Nanobody design against a VRR-NUC domain-containing protein

The target was a VRR-NUC domain-containing protein from Eubacteriales.

Target sequence: MTAPATSHKESYYQAKILQWLKRTYPAAFIWKAAAGPYSQGGIPDICAIIDGHFYGFEVKRPEGGRLSKLQELTIQKINAAGGTAAVVSYPADCQRIIEGAIQ

Starting nanobody, numbered sequentially along the chain: QVQLVQSGGGLVQAGGSLRLSCAASVRLSDLSSMGWYRQAPGKQRELVADITVRGRTNYADSGKGRFTISRDNAKNTVYLQMNRLKPEDTAVYYCHARSPLRPGEDAWGQGTQVTVSS

Computed backbone of the complex, before any changes:
């Protein structure tokens, strides 16, 4: 869906996804990753534990912010370790990742 | 540039079974999802089944109870087991995958014909 994409900052999409996650999975443990001088780089913007499983959602504007190499490698590392990390723009992207396409 | 190579398919009598295979050029854990679509002549491509990274499976009503999606992570391969086939299942079947890094950039297999004779 591309209709509203050009008018919103990344933080708008982060807020919509966070609100949707909290509403849809009220028992989940959800947080926004904080960046700091001693924190690990490349951590996805929104992290969640849902039914014991780690999800990391790197939020980008729909018309495509670029992934840094560090973000890309971190997503790959999370996935290799058994978590689930991906780039998303909308709650529907998260739903597809968590629940599958037939919903 | 994920490549998906399909095998299986062919002609089978109604009531028979086929197993479709789809080998990915990357680890399945490097994909956010994989699934199977089909397209019959004159119809739109429709989702048949998918499987998430966690192994959650979903099925379209048309194949529910007869079709099983599964995977072998060691072989980077996803399967569709189709049992009790009906002539209505006749279609070209396509393997599909999504990237965790590039939303909207899907990978598709080359397609395989499944023909179910009555």
């Amino acid at each position: 869906m591309t209709a509203p994409a050009t008018s919103h900052k990344e933080s708008y999409y982060q807020a919509k996804i966070l609100q949707w996650l909290k509403r849809t999975y009220p028992a989940a443990f959800i947080w926004k990753a904080a960046a700091g001088p001693y924190s690990q780089g490349g951590i996805p913007d929104i992290c969640a534990i849902i039914d014991g499983h780690f999800y990391g959602f790197e939020v980008k504007r729909p018309e495509g912010g670029r992934l840094s190499k560090l973000q890309e490698l971190t997503i790959q590392k999370i996935n290799a370790a058994g978590g689930t990390a991906a780039v998303v723009s909308y709650p529907a992207d998260c739903q597809r990742i968590i629940e599958g396409a037939i919903q | 540039q994920v490549q998906l190579v399909q095998s299986g398919g062919g002609l089978v009598q109604a009531g028979g079974s086929l197993r479709l295979s789809c080998a990915a050029s990357v680890r399945l854990s490097d994909l956010s999802s994989m699934g199977w679509y089909r397209q019959a002549p004159g119809k739109q491509r429709e989702l048949v089944a998918d499987i998430t990274v966690r192994g959650r499976t979903n099925y379209a009503d048309s194949g529910k109870g007869r079709f099983t999606i599964s995977r072998d992570n060691a072989k980077n391969t996803v399967y569709l087991q189709m049992n009790r086939l009906k002539p209505e299942d006749t279609a070209v079947y396509y393997c599909h995958a999504r990237s965790p890094l590039r939303p909207g950039e899907d990978a598709w297999g080359q397609g395989t014909q499944v023909t179910v004779s009555s």

All structures and binding effects described here were computed, and none was measured.

The first mutant carried L101→H in the binder's CDR3, where leucine lay against target L67, E72 and I75. With this substitution, the starting design was predicted to remain much the better binder. The mutant could not be placed reliably on the target. A polar ring probably suited this largely nonpolar patch poorly.

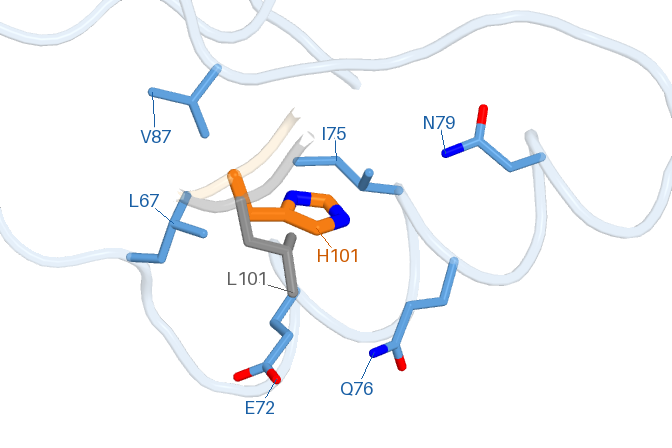
L101→H, overlaid on the earlier design's pose near target L67, E72 and I75, with the old side chain gray, the new one orange and target residues blue. These views use one predicted model apiece and draw its polar contacts as dashes; the text goes by what most predictions agree on, which may be fewer bonds.

D50→S/T52→D/N58→D altered CDR2. Binder D50 and N58 had hydrogen-bonded to the target backbone at A101 and E99, respectively, and binder T52 had touched E99. Predicted affinity was lower than that of the best design so far, still the starting one. No dependable pose emerged. New acidic groups near target E99 may have been repelled, although the substitutions were not tested separately.

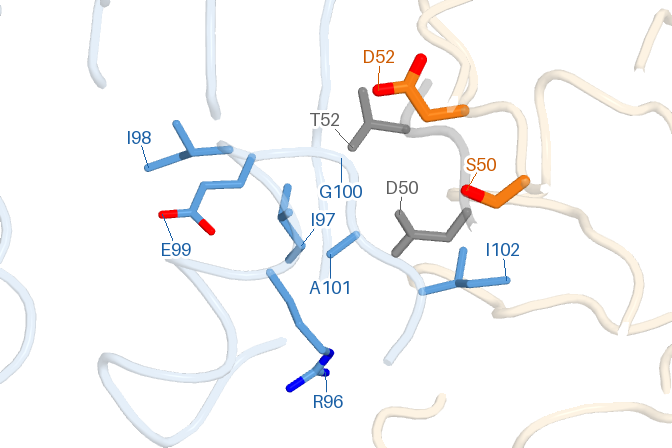
D50→S and T52→D near target E99, G100 and A101.

N58→R on its own replaced the CDR2 asparagine that bonded to the backbone of target E99 and touched target I102. The result was a looser predicted binder than the best design so far. Its pose was uncertain, so contacts offered no explanation.

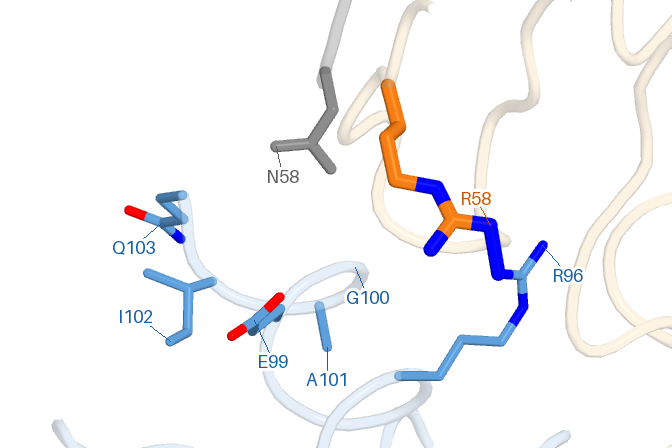
N58→R near target E99 and I102.

D30→N changed a CDR1 aspartate that had no consistent contact with the target. Predicted binding was better than that of the starting design, and this mutant became the best design so far. The asparagine only grazed target N79. A neutral amide, which both donates and accepts hydrogen bonds, may have suited that neighbor better than a charge did.

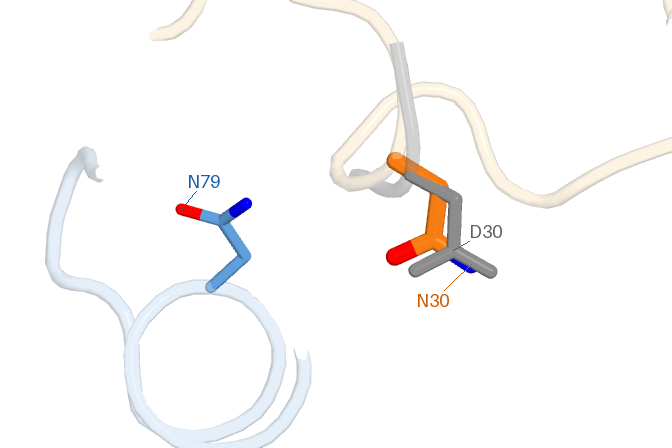
D30→N beside target N79.

S29→T/L101→F changed the CDR1 serine that brushed target N79 and the CDR3 leucine against target L67, E72 and I75. Predicted binding went sharply downward from the best design so far, and no reliable pose was found. Threonine could have contributed, but phenylalanine, like histidine earlier, put a ring at binder position 101. This suggested that shape mattered there as well as hydrophobicity.

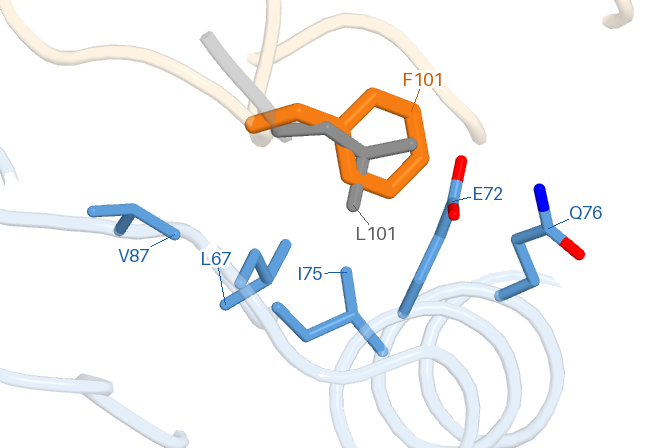
L101→F near target L67, E72 and I75.

D50→E/N58→K/P100→L spanned CDR2 and CDR3. Binder D50 and N58 had bonded to the backbone of target A101 and E99, while binder P100 touched target A86 and shared a backbone hydrogen bond with target V87. Once these substitutions were introduced, the modelled interaction strengthened, and all were carried forward.

The pose shifted. Binder L100 kept the proline's contacts and also reached target I97, whereas binder E50 and K58 had no consistent partners. Binder N30 gained a hydrogen bond to target N79, and binder T52 one to the backbone of target G100, while framework L47 lost contact. Fuller nonpolar contact at position 100 was a plausible benefit, but no mutant isolated it.

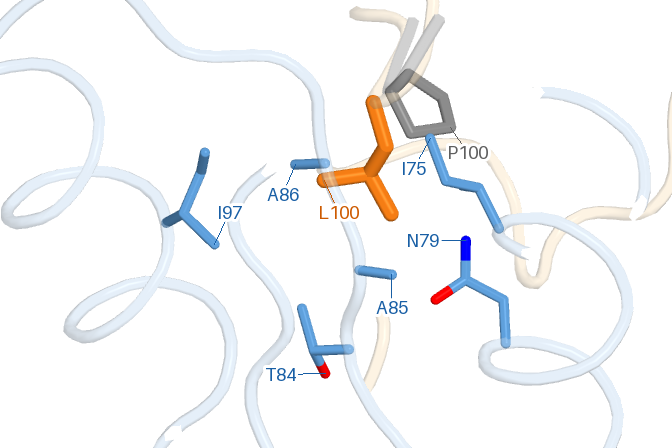
P100→L near target A86 and I97.

R54→Q/P103→L came next. In CDR2, R54 had hydrogen-bonded to target H53, Q103 and the backbone of A101, and in CDR3, P103 had touched target V87. With this pair, the best design so far was expected to remain the better binder. The pose moved, the glutamine bonded only to the backbone of target I97, and the leucine added target V88. Losing the arginine's network may have outweighed that gain.

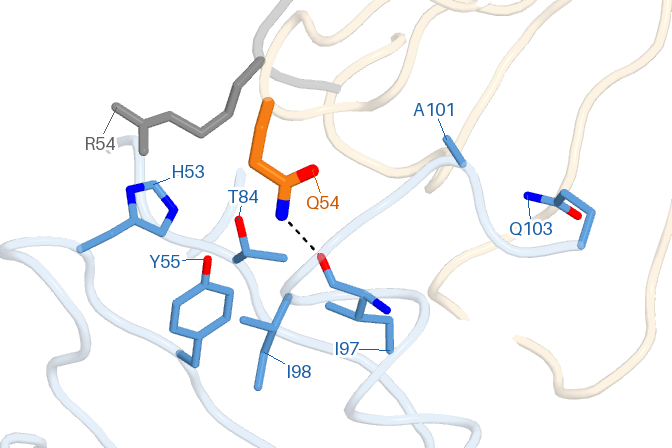
R54→Q near target H53, I97, A101 and Q103.

N30→S shortened the CDR1 residue that touched target Q76 and hydrogen-bonded to target N79. Predicted affinity was far lower than that of the best design so far. Serine bonded to Q76 instead, and binder T52 and V53 lost their hold on target G100 and A101. Asparagine's reach to N79 probably helped seat the whole binder.

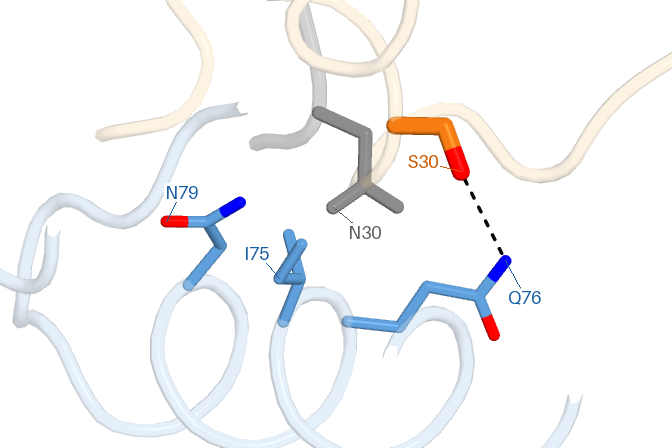
N30→S near target Q76 and N79.

P103→L was then evaluated alone, replacing the proline on target V87. The resulting binder was predicted to be about as tight as the best design so far, and it was not kept. Leucine also reached target V88 and D93, but binder L101 left target L67 and E72, so gains and losses may have cancelled. This pointed to R54→Q as the likelier cost in the earlier pair.

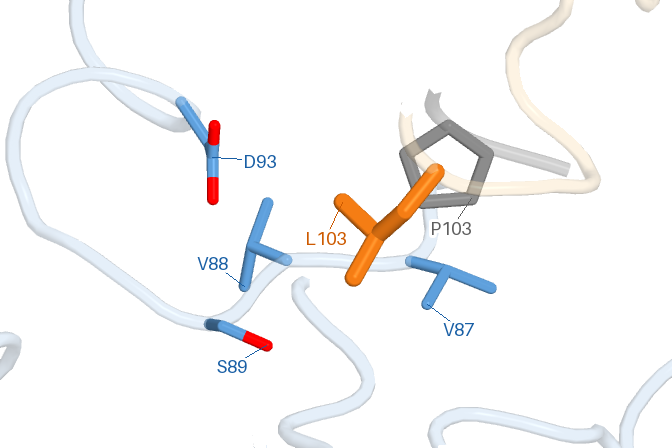
P103→L near target V87, V88 and D93.

S29→I/P103→A changed binder residues that touched target N79 and V87, respectively. Predicted binding was worse than that of the best design so far. Isoleucine met target A80 in place of N79, and alanine touched target V87 and V88. Contacts elsewhere with target H53, E72 and A101 were lost, and binder R98 approached the like-charged target R96. These indirect changes may explain the decline.

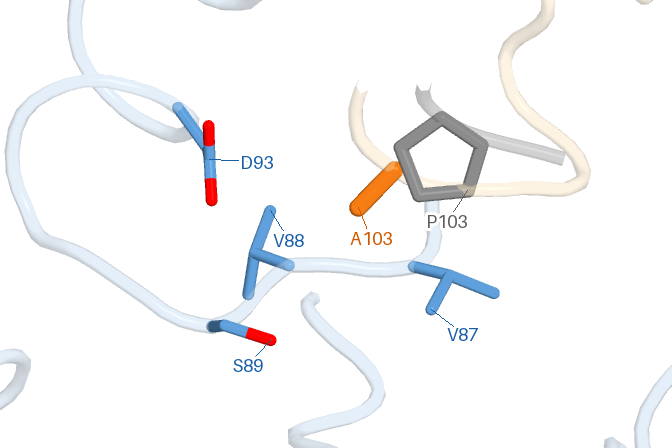
P103→A near target V87 and V88.

S29→K/L101→I/R102→K replaced the serine on target N79, the leucine spanning target L67, E72, I75 and Q76, and a CDR3 arginine with no consistent partner. The predicted direction of binding was downward from the best design so far. Binder K29 still touched N79 and binder K102 remained free, but isoleucine retained only Q76. Its branch near the backbone probably fitted this patch less well, though the lysines could also have mattered.

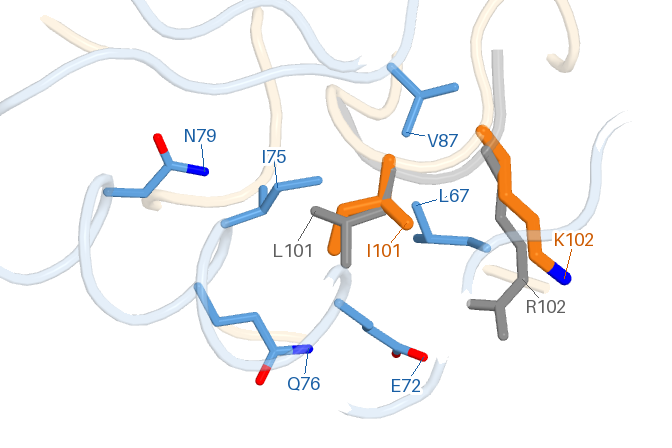
L101→I and R102→K near target L67, E72, I75 and Q76.

R56→G/L100→W changed a CDR2 arginine bonded to the backbone of target E99 and I102, and the CDR3 leucine on target A86 and I97. Once the pair was introduced, the modelled interaction weakened greatly, with no trustworthy pose. Glycine could not make the arginine's side-chain bonds, and tryptophan may have been too bulky. Either could have been responsible.

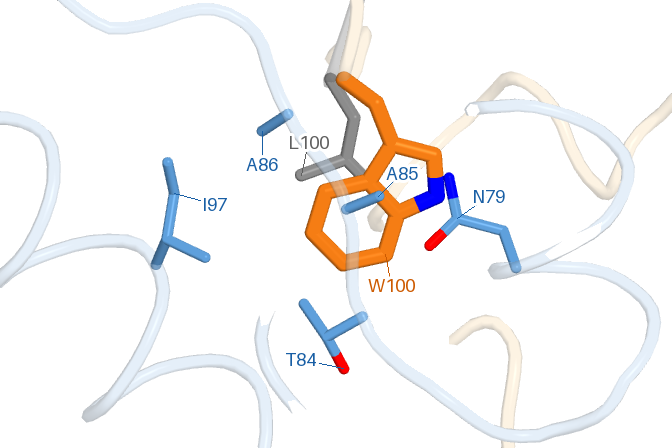
L100→W near target A86 and I97.

V53→P/P103→L replaced the CDR2 valine on target A101 and the CDR3 proline on target V87. With these substitutions, the best design so far was predicted to be roughly matched, and it stayed in place. Binder P53 had no consistent contact, and binder L103 added target V88. Lost contacts with target E72 and Q103 may have offset that addition.

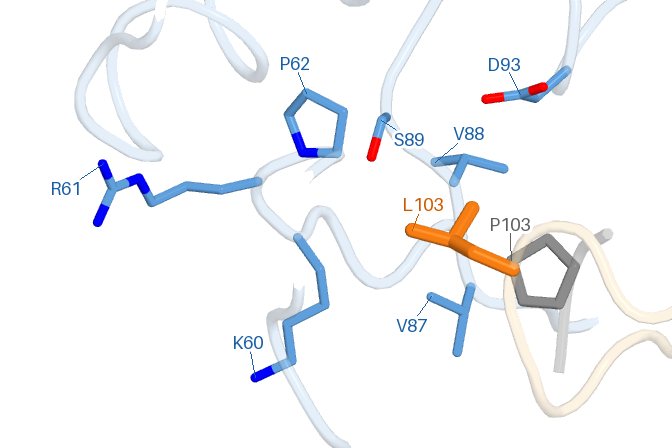
P103→L near target V87 and V88.

R54→M changed only the CDR2 arginine bonded to target H53, A101 and Q103. Affinity appeared lower in the prediction than for the best design so far. Methionine touched only H53, and binder V53 lost target A101. A long side chain without a polar tip was apparently insufficient here.

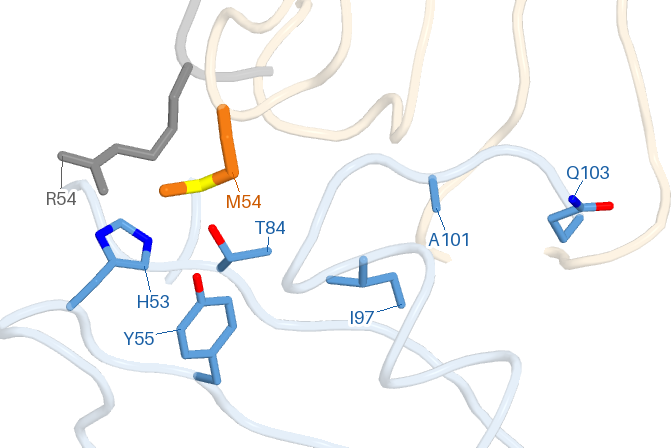
R54→M near target H53, A101 and Q103.

T52→R/R54→S altered that same arginine and the CDR2 threonine bonded to the backbone of target G100. This gave a far looser predicted binder than the best design so far, with no reliable pose. Serine may have been too short to preserve the polar network, or the new arginine may have crowded the target backbone.

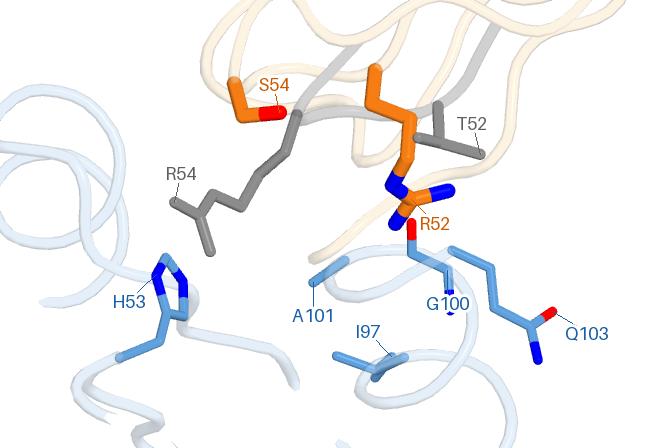
T52→R and R54→S near target H53, G100 and A101.

V53→P/R54→Q changed adjacent CDR2 residues, the valine on target A101 and the arginine bonded to target H53, A101 and Q103. Predicted binding was better than that of the best design so far, and both substitutions were kept.

In a shifted pose, binder P53 met target T84. Binder Q54 lay against target H53 and Y55, hydrogen-bonding to Y55 and the backbone of target I97. Binder E50 now bonded to the backbone of target A101 and framework L47 regained target I102, while binder T52 left target G100. Neither substitution had helped when paired with P103→L, so they probably depended on each other, with proline shaping the loop to position the glutamine.

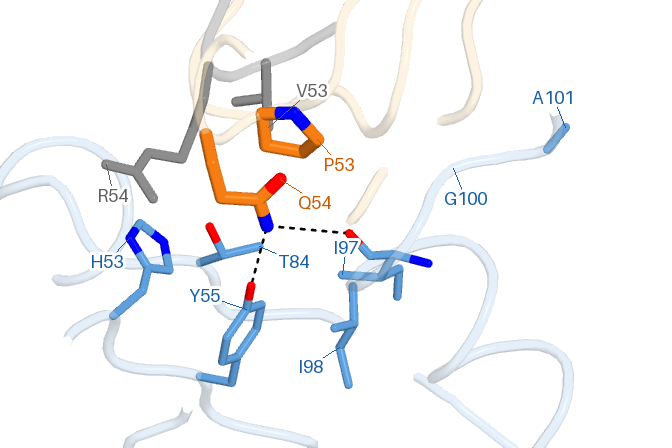
V53→P and R54→Q near target H53, Y55, T84 and I97.

S29→Y/P103→L replaced the CDR1 serine on target N79 and the CDR3 proline on target V87. Predicted binding moved upward from the best design so far, and both were kept. Tyrosine covered target N79 and A80, and leucine covered target V87 and V88, although binder L101 and R102 lost a contact and a salt bridge, respectively, with target E72. Because P103→L had been neutral earlier, the broad tyrosine ring was the likelier contributor, but it was never tested alone.

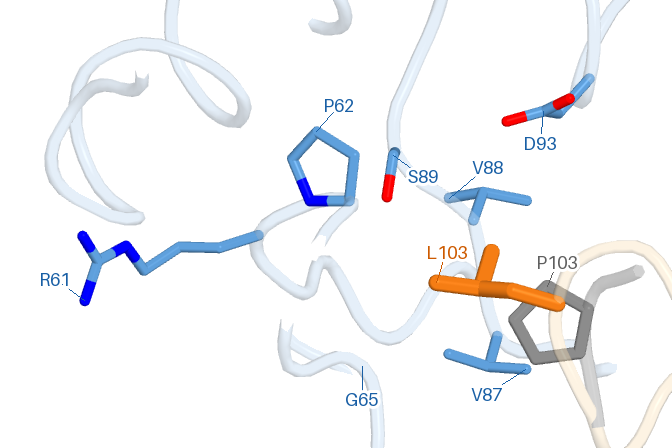
P103→L near target V87 and V88.

This mutant was the best design overall. It was predicted to bind far better than the starting nanobody, with a confidently modelled interface, and carried S29→Y/D30→N/D50→E/V53→P/R54→Q/N58→K/P100→L/P103→L.

Final sequence: QVQLVQSGGGLVQAGGSLRLSCAASVRLYNLSSMGWYRQAPGKQRELVAEITPQGRTKYADSGKGRFTISRDNAKNTVYLQMNRLKPEDTAVYYCHARSLLRLGEDAWGQGTQVTVSS

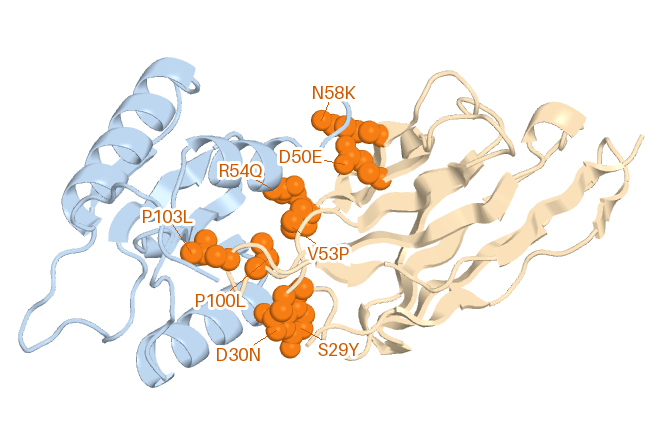
The final complex, with the target pale blue, the binder pale orange and side chains that differ from the start shown as orange spheres.

Overall, the predictions favored nonpolar CDR3 side chains of moderate size. Binder L100 covered target A86 and I97 while its backbone bonded to target V87, and binder L101 lay against target I75 and Q76. Binder position 103 tolerated proline or leucine over V87. In CDR1, they favored asparagine at 30 to hydrogen-bond with target N79, with tyrosine at 29 covering the adjacent surface.

In CDR2, the predictions favored hydrogen bonding from position 54, either by arginine or, better, by glutamine next to proline 53, which reached target Y55 and I97. Binder E50, R56 and K58 bonded to backbone groups near the target's C-terminus, and framework L47 touched target I102.

The predictions disfavored histidine at binder position 101, serine at 30, arginine at 58 and methionine at 54. More tentatively, since they arrived with other substitutions, they also disfavored phenylalanine or isoleucine at 101, tryptophan at 100, glycine at 56, arginine at 52, serine at 54 and new acidic residues near target E99.